Client: The target is a DUF3906 family protein from Bacillales, possibly just one domain of it: MYLYRLEVECDKGKLVVITAAEDEEKAFSAVDEHVERHFLTMPDIREVTLLEKKRISPGTAYVIET

The starting binder is a nanobody: QVQLVESGGGLVQAGGSLRLSCVVSGSNFGSLFVGWYRQAPGKQRELVAAIRPSSSKAYVDSVKGRFTISKDNAKKTVYLQMNSLKPEDTADYFCNLGDEFDDDGRVWGQGTQVTVSS

A model of the two together, with the target as the first chain:
């Protein structure tokens, strides 16, 4: 089980998705599901980049500077 | 039974380019998850790039901007254009149609070796 950080380029702009998944294929599927749920419609996703993954355990996190 | 044949590997100097091909036979090619994976000696096989059923493209960060995945539905072929190659790209490269088409004991092709010298 890994915690993934992904960047999504779509017609809504750039998004960052953080999801727990067993593998990369499931992480990409989670992107589609949650992006659609977030916008209440499926945006036109052009590209997804897997930026990082970490083995998940209590306290696993990503620090994102904004 | 699905067969995948990778080709296009070889020896190339750093900064060079190669185009890999994955010819799929024995199945319908349609809107599939098709990905390129690589395995360096002593390392686990890792996803490099994929074309998803939605036709969107996925890449790992280490190859973004250098590698381009594409497909030709008429030829049932998936391409990986690899530019600005680095020694760390040295690996065996494999293509896969994803888990939904893993209906026998052999979903992986034989691979194609890419060696990038400095």
């Amino acid at each position: 089980m890994y915690l993934y950080r992904l960047e999504v380029e779509c017609d809504k702009g750039k998004l960052v998705v953080i999801t727990a998944a067993e593998d990369e294929e499931k992480a990409f599927s989670a992107v589609d599901e949650h992006v659609e749920r977030h916008f209440l419609t499926m945006p036109d996703i052009r590209e997804v980049t897997l930026l990082e993954k970490k083995r998940i355990s209590p306290g696993t996190a990503y620090v994102i500077e904004t | 039974q699905v067969q995948l044949v990778e080709s296009g590997g070889g020896l190339v100097q750093a900064g060079g380019s190669l185009r890999l091909s994955c010819v799929v036979s024995g199945s319908n090619f349609g809107s599939l998850f098709v990905g390129w994976y690589r395995q360096a000696p002593g390392k686990q096989r890792e996803l490099v790039a994929a074309i998803r059923p939605s036709s969107s493209k996925a890449y790992v960060d280490s190859v973004k901007g250098r590698f381009t995945i594409s497909k030709d539905n008429a030829k049932k072929t998936v391409y990986l254009q690899m530019n600005s190659l680095k020694p760390e790209d040295t690996a065996d490269y494999f293509c896969n149609l994803g888990d939904e088409f893993d209906d026998d004991g052999r979903v992986w092709g034989q691979g194609t070796q890419v060696t990038v010298s400095s």

Where do they meet?

Consultant: The nanobody's CDR2 and adjoining framework run along a target strand, pairing backbone to backbone with Arg46, Val48 and Leu50. Binder side chains also reach a target helix carrying Glu24, Glu25, Phe28 and Asp32. Numbering is sequential along each chain and follows no antibody scheme. Every structure and binding outcome here is computed, not measured.

Client: With the starting design as the reference, what does F33K do?

Consultant: It underperforms in silico. The binder's Phe33, in CDR1, rests against the target's Glu25. Lysine might seem a natural partner for that acid, but the variant has no reliable placement, suggesting that the ring offers more than a positive charge does.

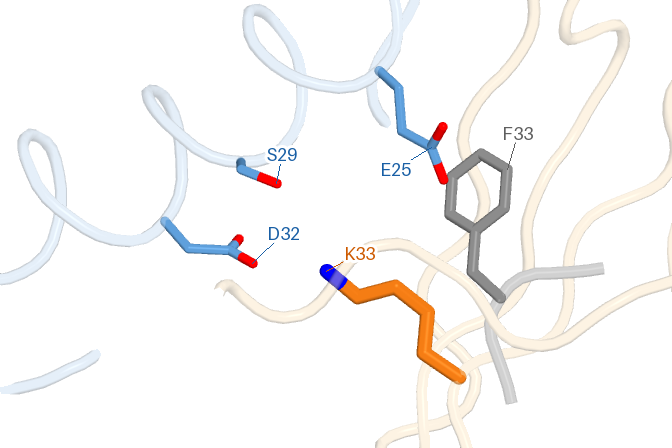
F33K beside the target's Glu25, Ser29 and Asp32, with the old side chain gray, the new one orange and target residues blue. In every panel, a dashed line is a polar contact in that particular model; only those that persist from model to model count as bonds in the text.

Client: And F33A?

Consultant: Predicted affinity is lower, and the binding position is uncertain. A methyl group probably cannot cover the surface that the ring covers at the target's Glu25.

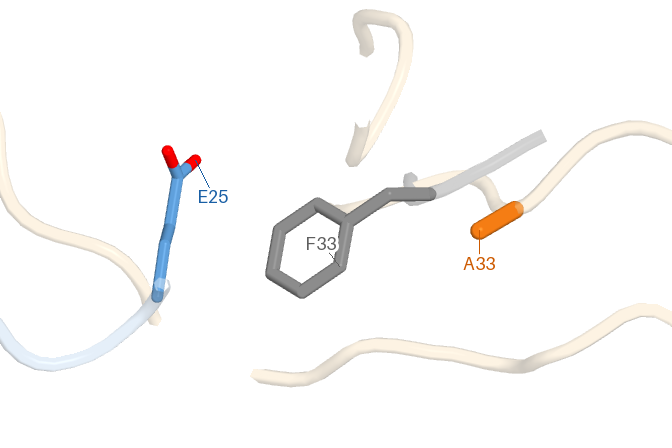
F33A with the target's Glu25.

Client: What about A58L, in CDR2?

Consultant: The modelled interface is about as good as before. Like alanine, leucine touches the target's Phe28 and Val48. The binder's Tyr37 settles against the target's Glu25 as Phe33 leaves it, and the binder's Lys64 loses its salt bridge to the target's Glu7. The extra bulk seems tolerated without reaching anything new.

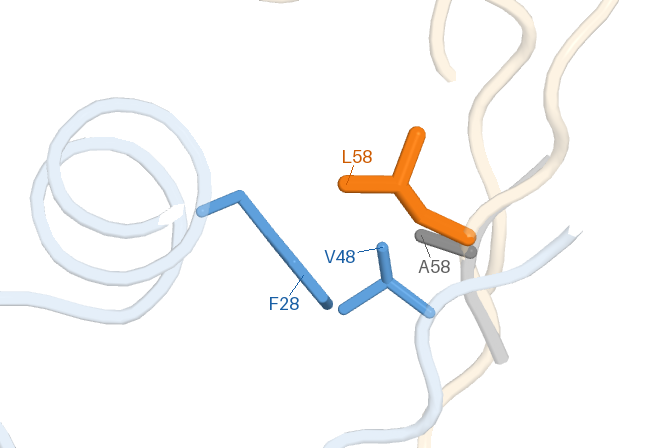
A58L with the target's Phe28 and Val48.

Client: How does its neighbor respond to K57Q?

Consultant: Predicted affinity hardly moves. The binder's Lys57 hydrogen-bonds through its backbone to the target's Arg46 and Val48, and glutamine retains the Val48 bond. With the main chain doing the work, the side chain likely matters little.

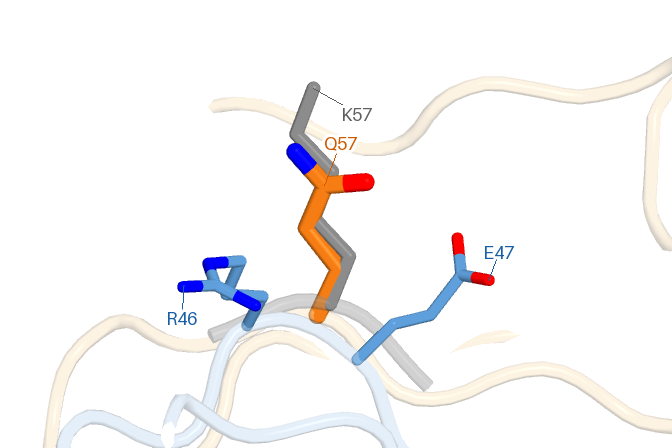
K57Q with the target's Arg46 and Glu47.

Client: What happens with R52G?

Consultant: This is a poorer predicted binder. Arg52, in CDR2, forms a salt bridge with the target's Asp32 and a hydrogen bond to the backbone of its Phe28. Glycine has no side chain to do either, which may be why no convincing complex emerges.

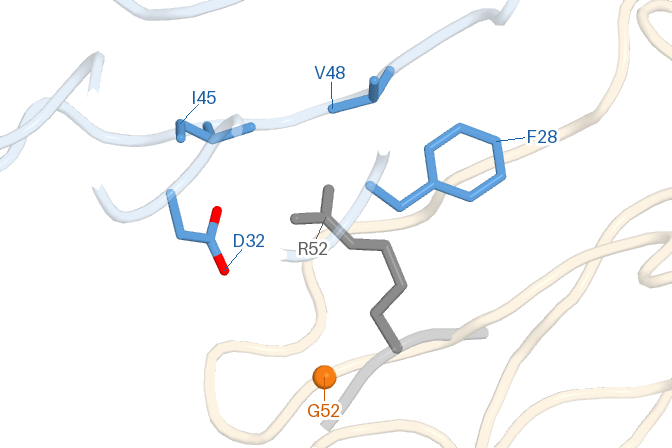
R52G with the target's Phe28, Asp32, Ile45 and Val48.

Client: And R52D?

Consultant: The modelled interface deteriorates, leaving the binder's placement in doubt. Aspartate is short and would put a negative charge near the target's Asp32, plausibly replacing attraction with repulsion.

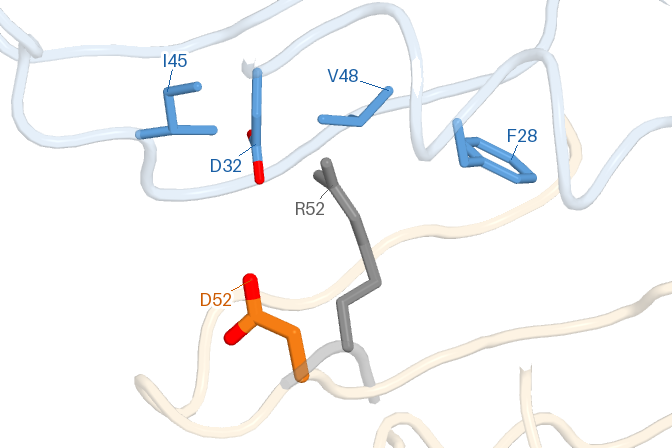
R52D with the target's Phe28, Asp32, Ile45 and Val48.

Client: What does Y59H/G98S give?

Consultant: It performs on a par with the reference in silico. In CDR2, Tyr59 leans on the target's Glu47; histidine hydrogen-bonds to it instead and keeps the backbone pairing with Val48 and Leu50. In CDR3, Gly98 only grazes the target's Glu25, while serine hydrogen-bonds to it. The binder's Ser56 loses touch with the target's Ile45. Exposed hydrogen bonds compete with water, which may limit their value.

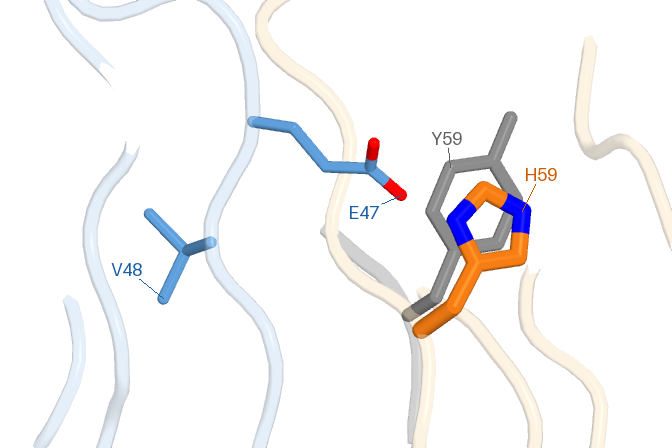
Y59H with the target's Glu47 and Val48.

Client: How about R52Y/Y59V?

Consultant: Predicted affinity is roughly unchanged. Tyr52 gives up the salt bridge but keeps the hydrogen bond to the target's Phe28 backbone, and lies against Phe28, Asp32 and Val48. The binder's Val59 preserves the strand pairing and touches the target's Glu47 and Thr49. A long hydrogen-bond donor at 52 may manage without charge, though the edits could be offsetting each other.

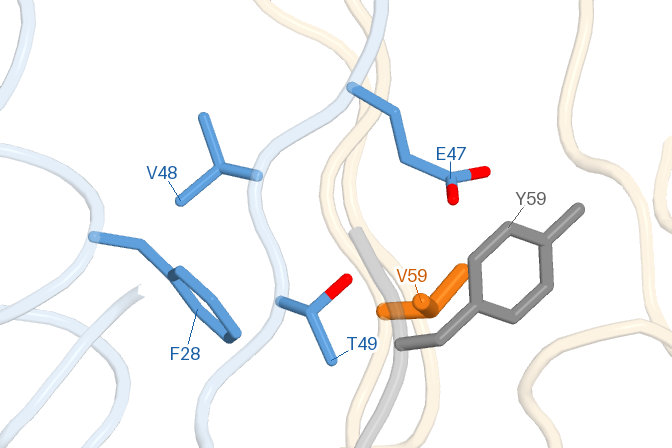
Y59V with the target's Phe28, Glu47, Val48 and Thr49.

Client: And F33L/S56I?

Consultant: The pair underperforms in silico, with no dependable binding position. It removes the ring beside the target's Glu25 and the hydroxyl of Ser56, the CDR2 residue touching the target's Ile45. The earlier variants make position 33 a suspect, but neither edit is isolated.

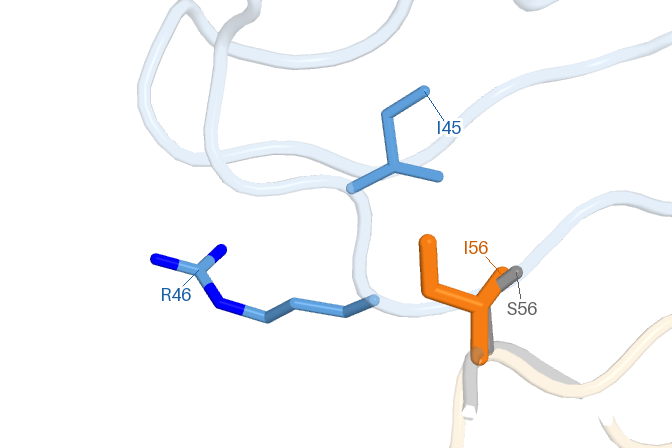
S56I with the target's Ile45 and Arg46.

Client: What does D99E do in CDR3?

Consultant: It makes no real difference to predicted affinity. The binder's Asp99 just brushes the target's Glu25, and the longer glutamate ends up near the target's Asp23. It remains an acid facing acids, with little apparent to gain.

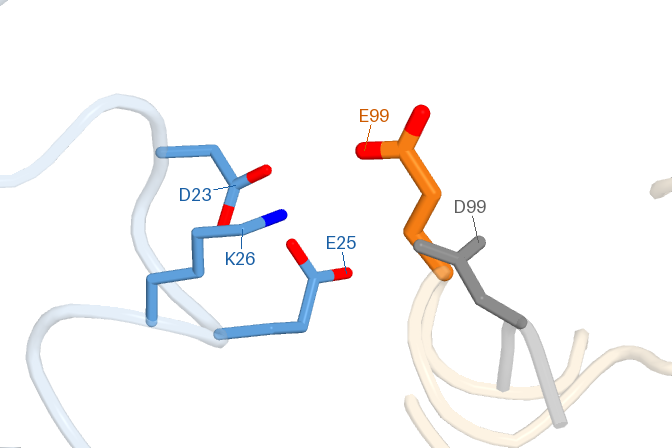
D99E with the target's Asp23, Glu25 and Lys26.

Client: What about F33Y/Y59P?

Consultant: The variant is a poorer predicted binder and cannot be placed with confidence. Proline lacks the backbone NH used in strand pairing, so it could disrupt the binder's bonds to the target's Val48 and Leu50. Tyrosine adds a hydroxyl to the ring near the target's Glu25. Either edit could be responsible.

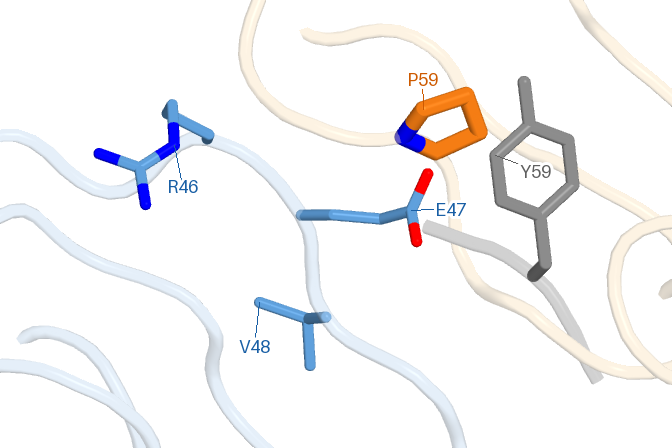
Y59P, with the variant laid onto the earlier design's pose, beside the target's Arg46, Glu47 and Val48.

Client: And S56T?

Consultant: The modelled interface improves, and this variant becomes the reference. Where serine rests on the target's Ile45, threonine lightly touches Ile45, Arg46 and Glu47. The binder's Asp61 also meets the target's Thr49. Threonine keeps the hydroxyl and favors an extended backbone, which may steady the strand pairing; such faint contacts explain little by themselves.

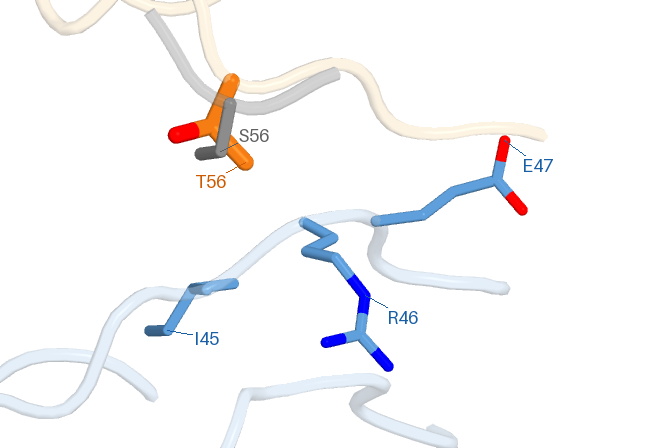
S56T with the target's Ile45, Arg46 and Glu47.

Client: What does T56N/E100D do from there?

Consultant: Predicted affinity is far lower, and no trustworthy complex forms. Asparagine replaces the binder's branched threonine beside the target's Ile45, while Glu100, in CDR3, has no lasting target contact to lose. That points toward position 56, although an effect on CDR3's shape remains possible.

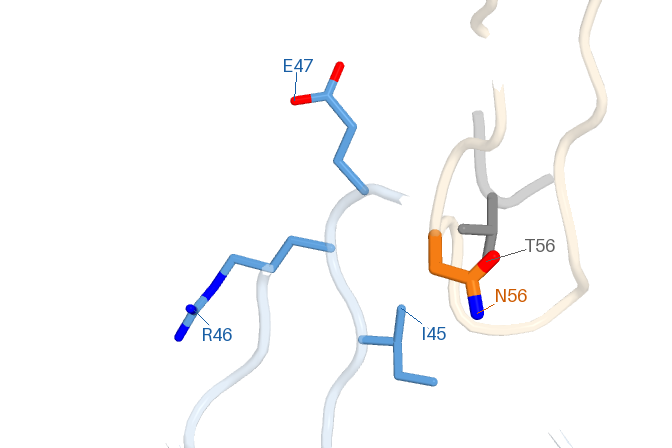
T56N with the target's Ile45, Arg46 and Glu47.

Client: How does F33R/Y59F fare?

Consultant: It underperforms badly in silico, with its position on the target unresolved. In this reference, the binder's Phe33 touches the target's Phe28 as well as Glu25. Arginine removes that ring, whereas Phe59 merely drops a hydroxyl near the target's Glu47. Position 33 seems the likelier cause, given F33K.

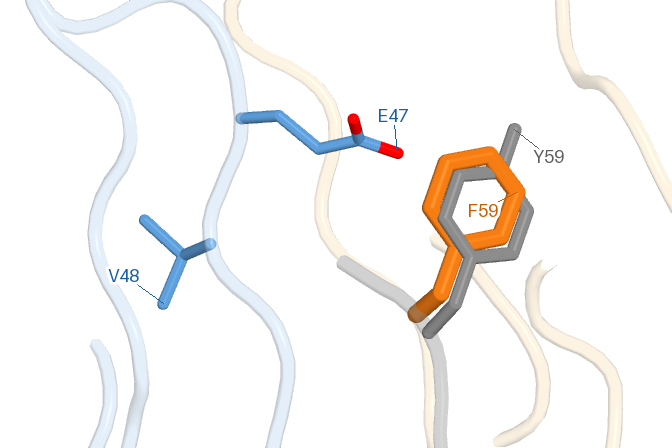
Y59F with the target's Glu47 and Val48.

Client: And F33A/A58G?

Consultant: The modelled interface deteriorates sharply, and no clear arrangement remains. Both edits strip away side-chain surface that touches the target's Phe28, and glycine may also loosen the binder's strand. F33A is unfavorable alone, so glycine's share is unknown.

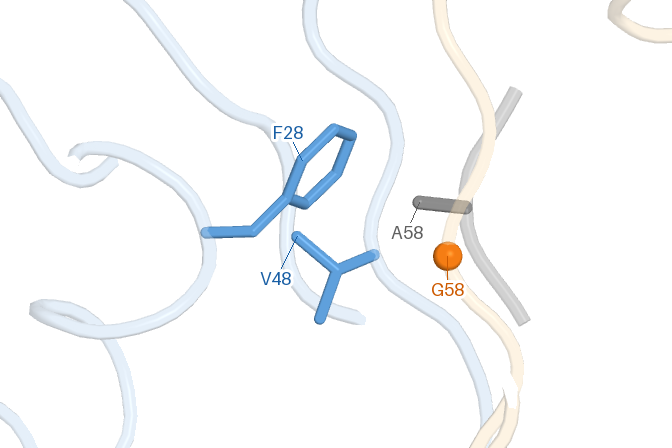
A58G with the target's Phe28 and Val48.

Client: What about K57F?

Consultant: It is about as good a predicted binder as the reference. Phe57 makes the same backbone hydrogen bond to the target's Val48 as lysine does. As with glutamine, the side chain appears to contribute little.

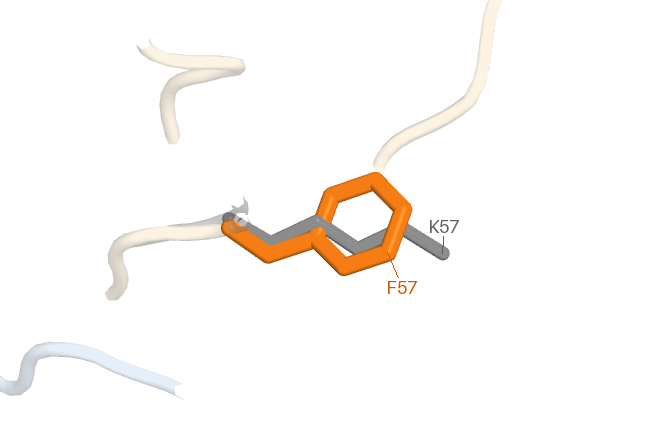
K57F, with no target residue close enough to be drawn.

Client: And A58I?

Consultant: Predicted affinity is lower. Isoleucine keeps alanine's contact with the target's Phe28 but loses Val48. The binder's Phe33 also leaves the target's Glu25, and its Asp61 leaves Thr49, despite new hydrogen bonds to the target's Ile45 and Arg46 backbone. Since leucine is tolerated, branching next to the main chain may be the problem.

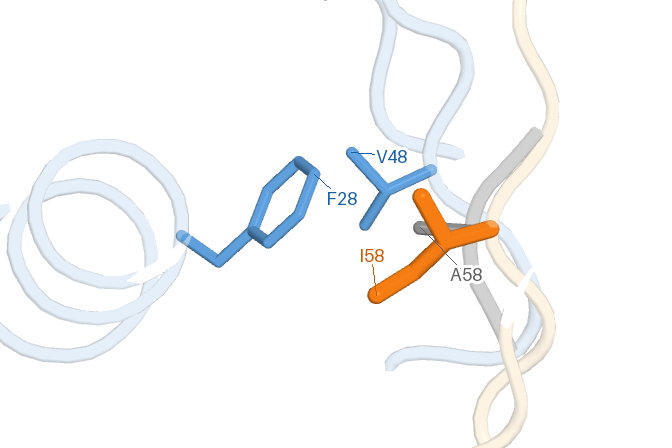
A58I with the target's Phe28 and Val48.

Client: What does A58F/D104E do?

Consultant: It outperforms the reference in silico and takes its place. Phe58 keeps alanine's contacts with the target's Phe28 and Val48 and extends to Leu50. The binder's Ala50 now meets the target's Phe28 as Leu47 withdraws from it, while Tyr37 and Thr56 gain hydrogen bonds to the target's Glu25 and Ile45 backbone, respectively. Position 104, in CDR3, has no steady contact before or after. A flat ring filling the hydrophobic patch is thus the likelier explanation, though no variant separates the edits.

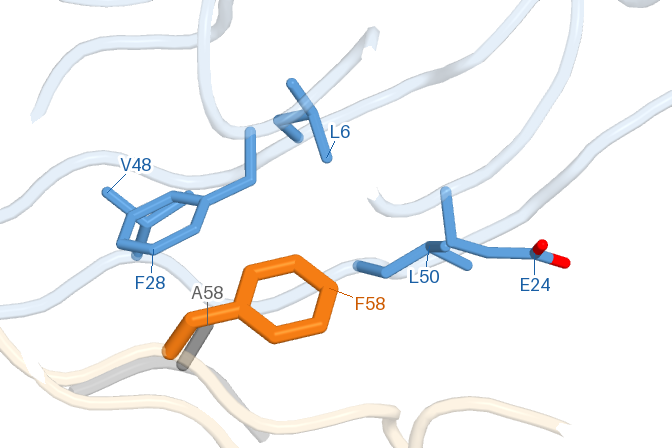
A58F with the target's Leu6, Glu24, Phe28, Val48 and Leu50.

Client: And R52K?

Consultant: Predicted affinity is higher, so this edit is carried forward too. Like arginine, lysine forms a salt bridge with the target's Asp32, lies against Phe28 and hydrogen-bonds to its backbone. Its slimmer tip may fit more easily, but the matching contacts do not explain the gain.

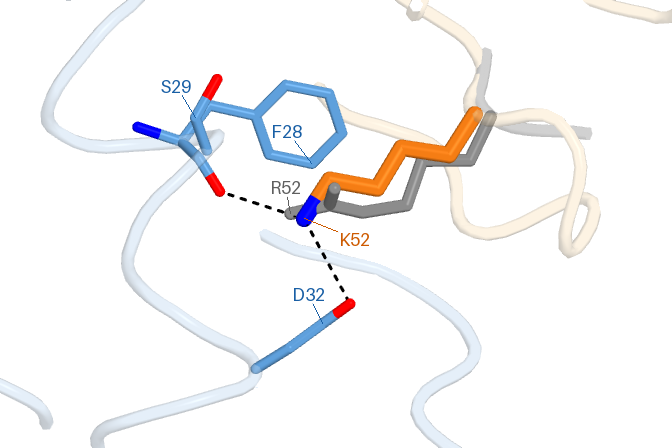
R52K with the target's Phe28, Ser29 and Asp32.

Client: Which design comes out best overall?

Consultant: The one carrying R52K/S56T/A58F/D104E. It is a far better predicted binder than the start, with a confidently modelled interface. Its sequence is: QVQLVESGGGLVQAGGSLRLSCVVSGSNFGSLFVGWYRQAPGKQRELVAAIKPSSTKFYVDSVKGRFTISKDNAKKTVYLQMNSLKPEDTADYFCNLGDEFDDEGRVWGQGTQVTVSS

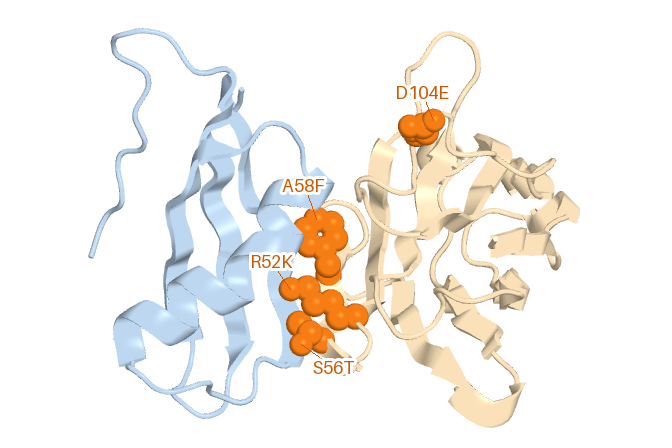
The whole final complex, with the target pale blue, the binder pale orange and the side chains that differ from the start as orange spheres.

Client: So what does this target want from a binder?

Consultant: The predictions favor a binder that pairs with the target's strand and surrounds its Phe28. Binder residues 57, 59 and 61 supply backbone hydrogen bonds to the target's Arg46, Val48 and Leu50. The side chain can vary at 57 and apparently at 59, though proline is a risk.

Around the target's Phe28, they favor phenylalanine at binder position 33 and, from a paired edit, at 58, where it also reaches the target's Val48 and Leu50. Position 52 suits a long hydrogen-bond donor, preferably lysine, facing the target's Asp32, and 56 suits threonine beside its Ile45.

In the final model, the binder's framework Lys64 forms salt bridges with the target's Glu7, Glu9 and Glu47, while its Tyr37 and Arg106 engage the target's Glu25. No variant tests those binder residues.

The predictions argue against replacing Phe33, even with a positive charge, and against glycine or aspartate at 52, isoleucine at 58 and possibly asparagine at 56. They favor close-fitting side chains around an intact strand pairing over simply adding hydrogen bonds or charge.